Designing a minibinder against a viral thymidine kinase

The target is a thymidine kinase from a viral metagenome.

Target sequence: MGHLSLLIGCMFAQKTTELLRKVKRYKSIGYKVLVVNYVGDTRYGKDCIASHDKEVELATCVATLKEVDELVRSGEYHVVAIDEGQFFSDLYDNVSKWADELPIHVVISGLDGTSERKPFGDILRLIPHAEEVERLTAFCSECRDGTPATYSRYFGEIKKDEHGVAIGGAEAYRPVCRKHYVDSCRM

Starting binder: GAIERMRRLLEADDFEEARTLIFQAIYARNGGERAPAVFFMYRFMTLDEEEQRRYLRAAIEELAR

Predicted structure:
Amino acid sequence: MGHLSLLIGCMFAQKTTELLRKVKRYKSIGYKVLVVNYVGDTRYGKDCIASHDKEVELATCVATLKEVDELVRSGEYHVVAIDEGQFFSDLYDNVSKWADELPIHVVISGLDGTSERKPFGDILRLIPHAEEVERLTAFCSECRDGTPATYSRYFGEIKKDEHGVAIGGAEAYRPVCRKHYVDSCRM
Amino acid sequence: GAIERMRRLLEADDFEEARTLIFQAIYARNGGERAPAVFFMYRFMTLDEEEQRRYLRAAIEELAR
């Protein structure tokens, strides 16, 4: 019998930082924690995930959660911590079974909504399964006065020329409150 | 190589494996910095299927240069 905790929210809400803080707390009392991150090719081996404030943990990097299913079921770990859960297409299928069948705590960090405020991947499908759900917020980048931001808004211009797509264009996304989300949609 | 494999996967509509290889290539191209690859995935997953196909194709061709 397991336990499922979700850390969800918009971009820049410090979800990875909170995940890593929980991992450190479990490890401090001797718990074995499997940290899982999305990279897609295990040939790169294990890697680190780093929070915005430079906290670092070793992670098992996989493309699908099926790749760690046997490890999760091995009985070696008390906790499975998954960062960027929205990227795993098999998130719901694996996590729901792990939480029901295994005596482990699953903690998942992920984006709950897209920039269009639609469900992101399987994250929302797991809410009915979770004992704990924490929705983290950022500060609205347009108000700049401490107003909470719950939405990730894309402010970039969609240009399909200049020989392609802006790969890794992080600067185009900003956390905003409802007012500034709605204002950004008006033209 | 990896680029040709990405193209074949896209032609076969295997978006999941194609996006995985593209993620890995972006990660490697940027010296192990995760952020560019993470934002690629974020953008990809917010698009509808037609836009996803175009986005993957554009990303593959950018990596090929």

All structures and binding effects here come from computation, not measurement.

Q: Binder A28, in helix 2, has no steady target contact, while F39, in helix 3, packs against target M11, G168, A170 and Y173. What happens to predicted binding with A28Y+F39V?

A: It likely stays put, so the starting design remains the incumbent, the best so far. The new tyrosine grazes target K46, the valine keeps only target Y173, and binder Y42 picks up target T114. Gains and losses may cancel.

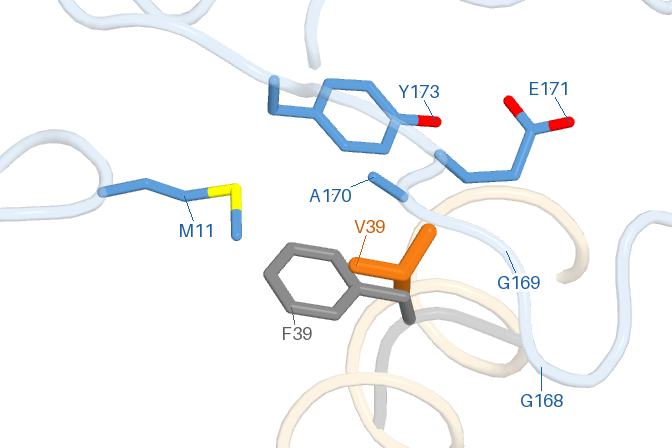
F39V near target M11, A170 and Y173, with the old side chain gray, the new one orange and target residues blue. Only one of the repeated predictions is pictured each time, with dashes for its possible hydrogen bonds; the discussion ignores those that don't recur across predictions.

Q: In helix 3, binder R34 hydrogen-bonds to target N37 and the Y38 backbone, and binder M41 packs against target Y38 and F87. How does R34D+M41F change predicted affinity?

A: It probably lowers it sharply, and no reliable binding pose emerges. Aspartate lacks arginine's reach and hydrogen-bond donors, and phenylalanine is more rigid than methionine. Either swap could be responsible.

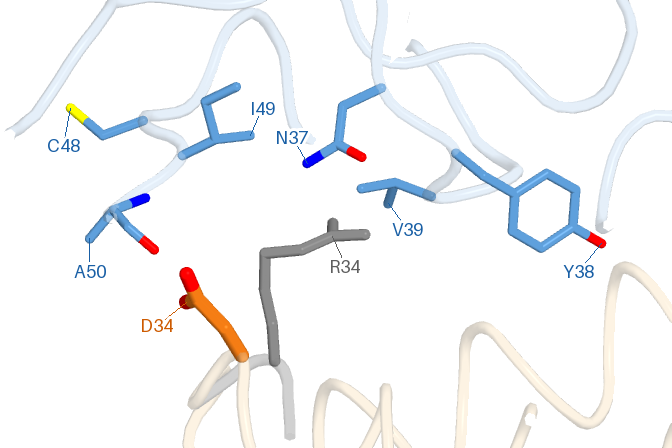
R34D overlaid on the earlier pose, near target N37, Y38 and V39.

Q: Binder V38, in helix 3, rests against target F87. Does V38N leave predicted affinity intact?

A: Predicted affinity actually increases, making this the incumbent. Asparagine keeps the F87 contact, while binder Y42 trades target S115 and F120 for packing and a hydrogen bond with target E84. A polar side chain may suit the surroundings of that acid better than valine.

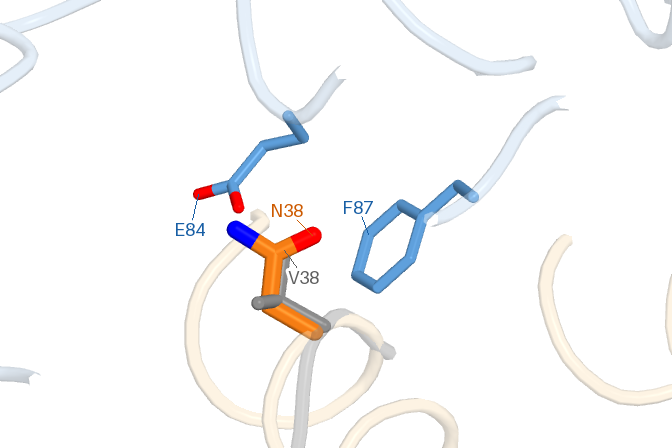
V38N beside target E84 and F87.

Q: Binder L56, in helix 4, makes no lasting target contact. Do the predictions favor prioritizing L56N?

A: No, expected binding falls. Asparagine makes no steady contact either, but binder R19 loses its hydrogen bond to the target F87 backbone, while binder P36 meets target G168. Leucine may support the binder's fold, which asparagine, polar and a poorer helix former, could unsettle.

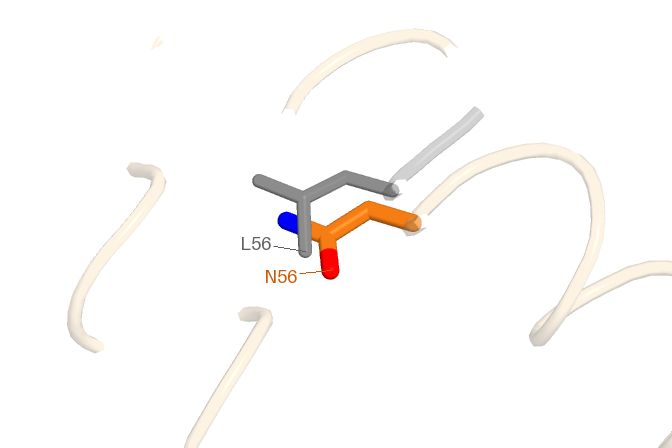
L56N, with no target residue close enough to draw.

Q: Binder N38 packs against target F87. Would N38R strengthen the modelled grip?

A: No, predicted binding stays roughly where it was, and N38 is kept. Arginine retains F87 and forms a salt bridge with target E84, but binder Y42 stops packing on E84 and binder Q24 loses its hydrogen bond to target G40. The charge pair may merely offset those losses.

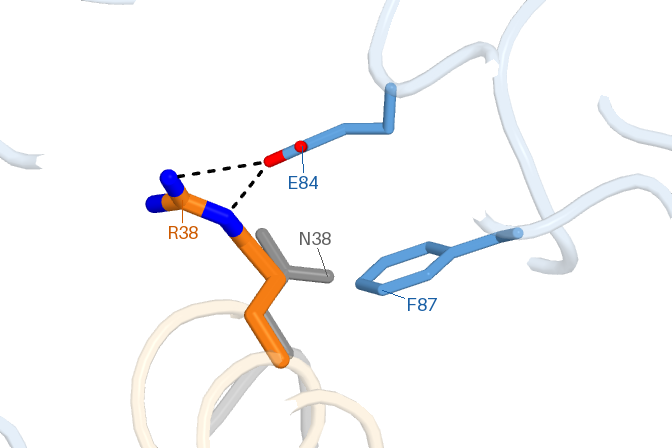
N38R beside target E84 and F87.

Q: In the incumbent, binder E62 in helix 4 lies against target G164 and V165. What happens to predicted binding with E62A?

A: It likely holds steady, and the incumbent stands. Alanine only brushes those loop residues, suggesting that glutamate's length and charge contribute little here.

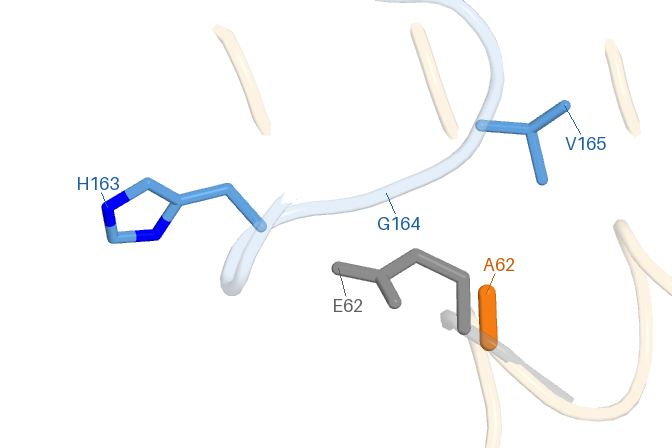
E62A near target H163, G164 and V165.

Q: Binder R43, in helix 3, forms a salt bridge with target E116, packs against Y154 and shares a backbone hydrogen bond with Y173. How does R43V change predicted affinity?

A: It probably lowers it. Valine barely reaches target Y173, and binder Y42 shifts from target E84 to F120. A short, neutral side chain apparently cannot replace one that both lies along an aromatic ring and pairs with an acid.

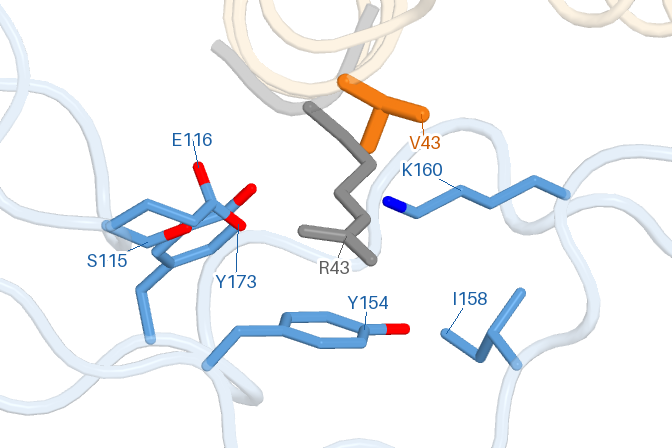
R43V near target E116, Y154 and Y173.

Q: Binder Y27, in helix 2, packs against target G40 and D41 and hydrogen-bonds to D47. Binder R34 touches target N37, hydrogen-bonds to the Y38 and V39 backbone and forms a salt bridge with D47. Does Y27N+R34S leave predicted affinity intact?

A: No, it is expected to drop. Asparagine just grazes target V39, and serine has no steady partner. Both seem too short for this stretch of the target, though their effects cannot be separated.

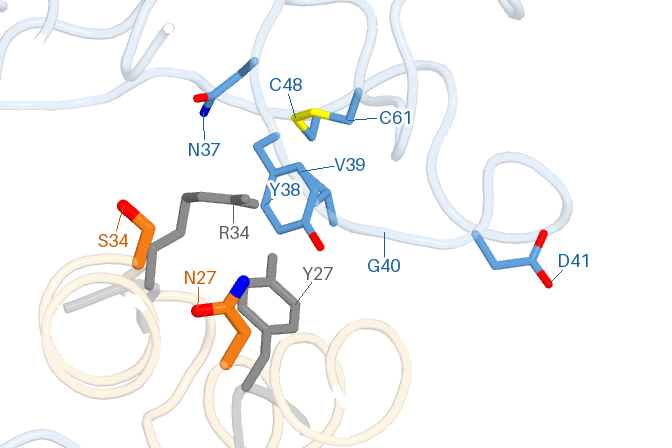
Y27N+R34S near target N37, Y38, V39, G40 and D41.

Q: Binder R19, in helix 2, hydrogen-bonds to the backbone of target F87. Do the predictions favor prioritizing R19T?

A: No, expected binding falls steeply, and the binder has no dependable pose. Threonine probably cannot reach that backbone, and its branching suits a helix less well.

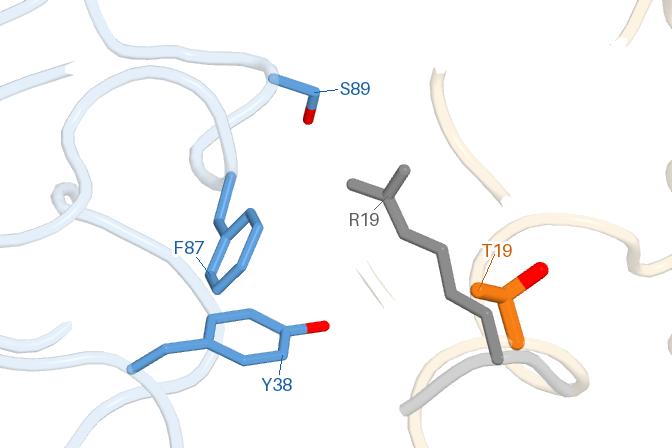
R19T overlaid on the earlier pose, near target Y38, F87 and S89.

Q: Binder F40, in helix 3, only skims target G168. Would F40W strengthen the modelled grip?

A: Yes, predicted binding strengthens, and this becomes the incumbent. Tryptophan has no steady target contact, but binder F23 now packs against target F87 and binder N38 hydrogen-bonds to target E84, while the bond from binder Q24 to target G40 goes. The larger ring may act indirectly, adjusting how the binder's helices sit.

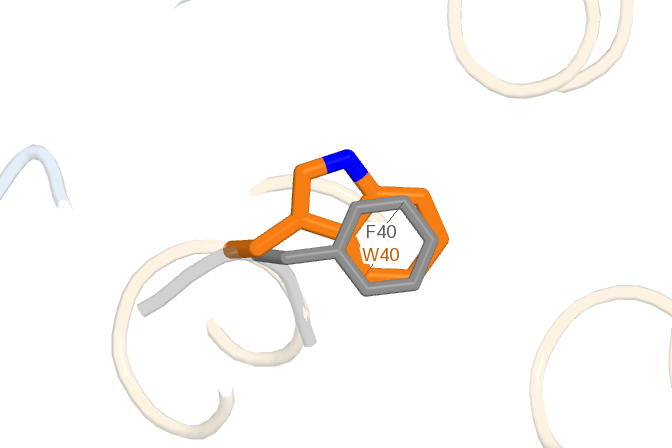
F40W, with no target residue close enough to draw.

Q: Binder T20, in helix 2, hydrogen-bonds to target Y38 and packs against V39. What happens to predicted binding with T20V?

A: It likely stays put, so the incumbent is unchanged. Valine gives up the hydrogen bond but packs against target V39 and A63. Similar in shape to threonine, it may repay the lost hydroxyl with nonpolar contact.

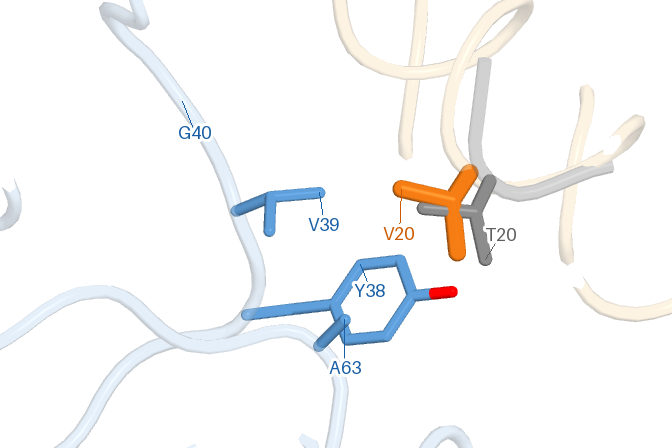
T20V near target Y38, V39 and A63.

Q: Binder M41 sits against target Y38 and F87. How does M41Y change predicted affinity?

A: It probably lowers it greatly, leaving no credible pose. Flexible methionine may fit against these rings where a stiff aromatic cannot. That would also fit the earlier result with M41F, though R34D accompanied it.

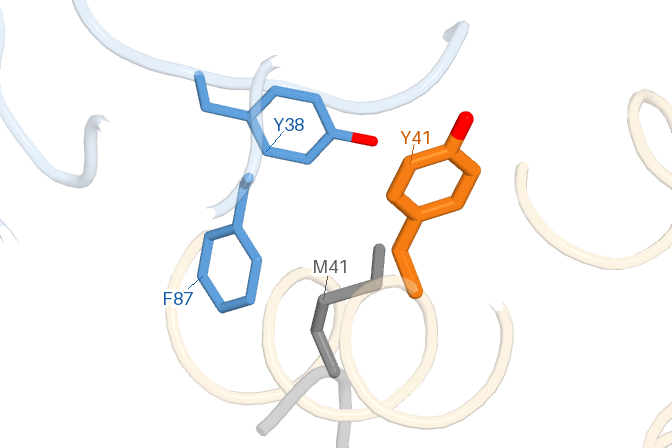
M41Y beside target Y38 and F87.

Q: Binder T20 still contacts target Y38 and V39, while binder E33, in a loop, has no steady target partner. Does T20V+E33N leave predicted affinity intact?

A: Predicted affinity actually rises, and the incumbent now carries both swaps. Valine again packs against target V39 and A63, and N33 makes no steady contact. Since T20V alone was neutral, the gain seems to need E33N, alone or in combination. The contacts do not explain why.

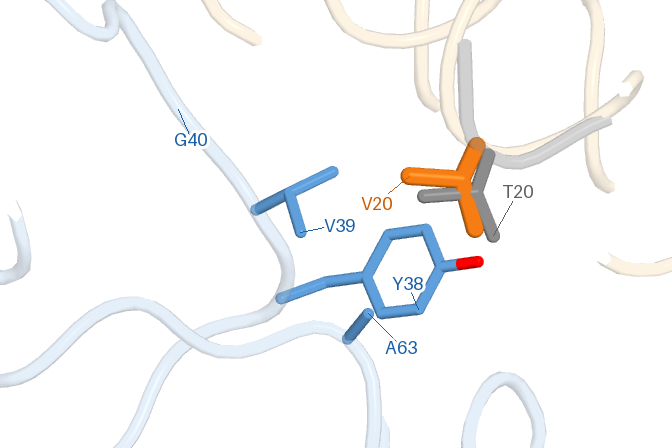
T20V near target Y38, V39, G40 and A63.

Q: Binder Y42, in helix 3, packs among target M11, E84, F87, L111 and F120 and hydrogen-bonds to E84. Binder R43 engages target E116, Y154 and Y173. Do the predictions favor prioritizing Y42G+R43I?

A: No, expected binding plunges, and no convincing pose remains. Glycine would vacate a largely hydrophobic pocket and loosen the helix, while isoleucine cannot form a salt bridge. Their shares of the loss are unknown.

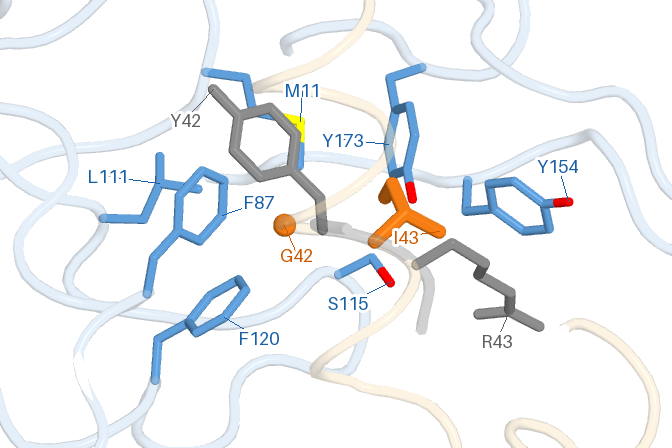
Y42G+R43I overlaid on the earlier pose, near target M11, F87, L111, F120, Y154 and Y173.

Q: Binder T46, in helix 3, packs against target T114. Would T46H strengthen the modelled grip?

A: No, the predicted grip weakens. Histidine keeps T114, reaches target F120 and hydrogen-bonds to the target S115 backbone. However, binder Y42 loses F120, F23 loses target F87, and R43 loses its salt bridge with target E116. The ring seems to crowd out more valuable contacts.

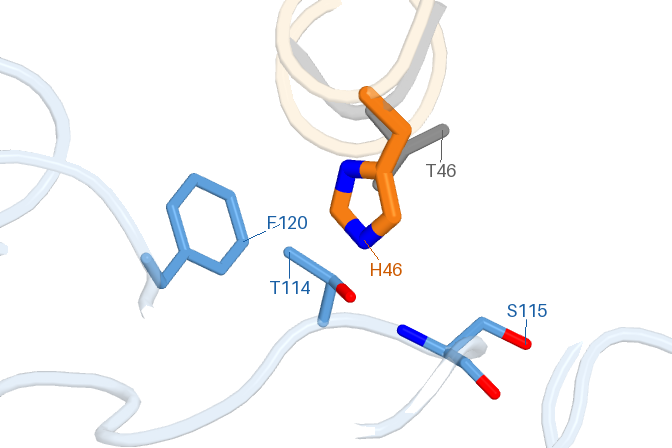
T46H near target T114, S115 and F120.

Q: Binder Y27 lies against target G40 and D41, and binder R34 hydrogen-bonds to the backbone of target Y38 and V39. What happens to predicted binding with Y27R+R34N?

A: It likely goes down. R27 keeps only G40, and N34 merely brushes target N37, Y38 and V39. Losing the backbone hydrogen bonds is a plausible cause, but losing the tyrosine ring may matter too.

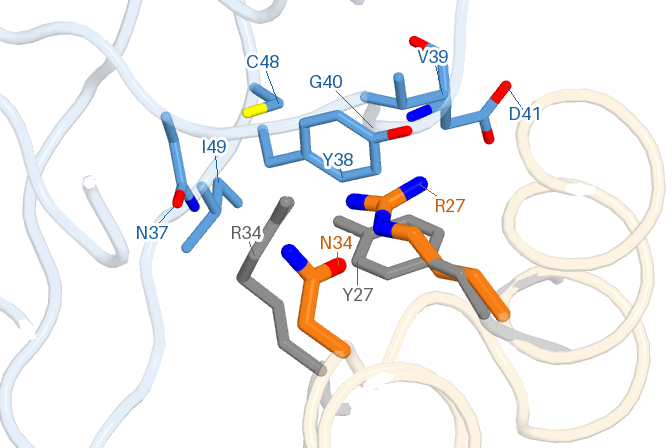
Y27R+R34N near target N37, Y38, V39, G40 and D41.

The best design overall carries T20V+E33N+V38N+F40W. It is predicted to bind far better than the start, with a confidently modelled interface.

Final binder: GAIERMRRLLEADDFEEARVLIFQAIYARNGGNRAPANFWMYRFMTLDEEEQRRYLRAAIEELAR

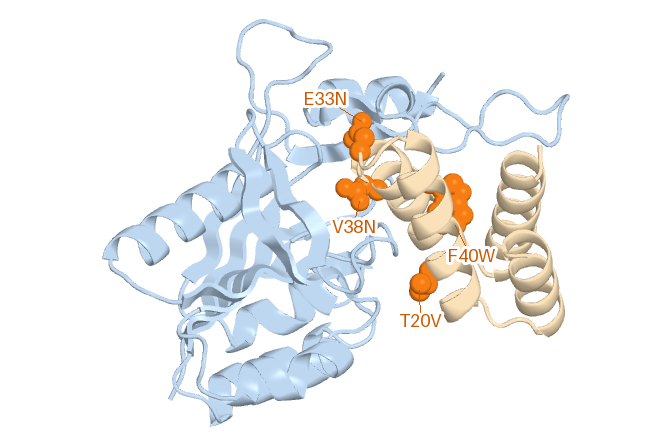
The final complex, with the target pale blue, the binder pale orange and side chains that differ from the start as orange spheres.

The predictions favor an interface built around binder helix 3: tyrosine at 42 in the pocket by target M11, L111 and F120, flexible methionine at 41 against target Y38 and F87, and a polar residue at 38 near target E84. They favor long arginines at binder 19 and 34 to reach the target backbone, and at 43 to pair with target E116. Binder F23 and Y27 supply aromatic packing along target residues 38 to 41. The evidence for Y27, R34 and Y42 comes only from paired swaps.

Away from direct contact, the predictions favor binder W40, L56 and, at least alongside V20, N33. Binder positions 20 and 62 look tolerant. They argue against shortening those arginines, placing an aromatic ring at 41, or adding bulk at 46 that displaces neighboring contacts.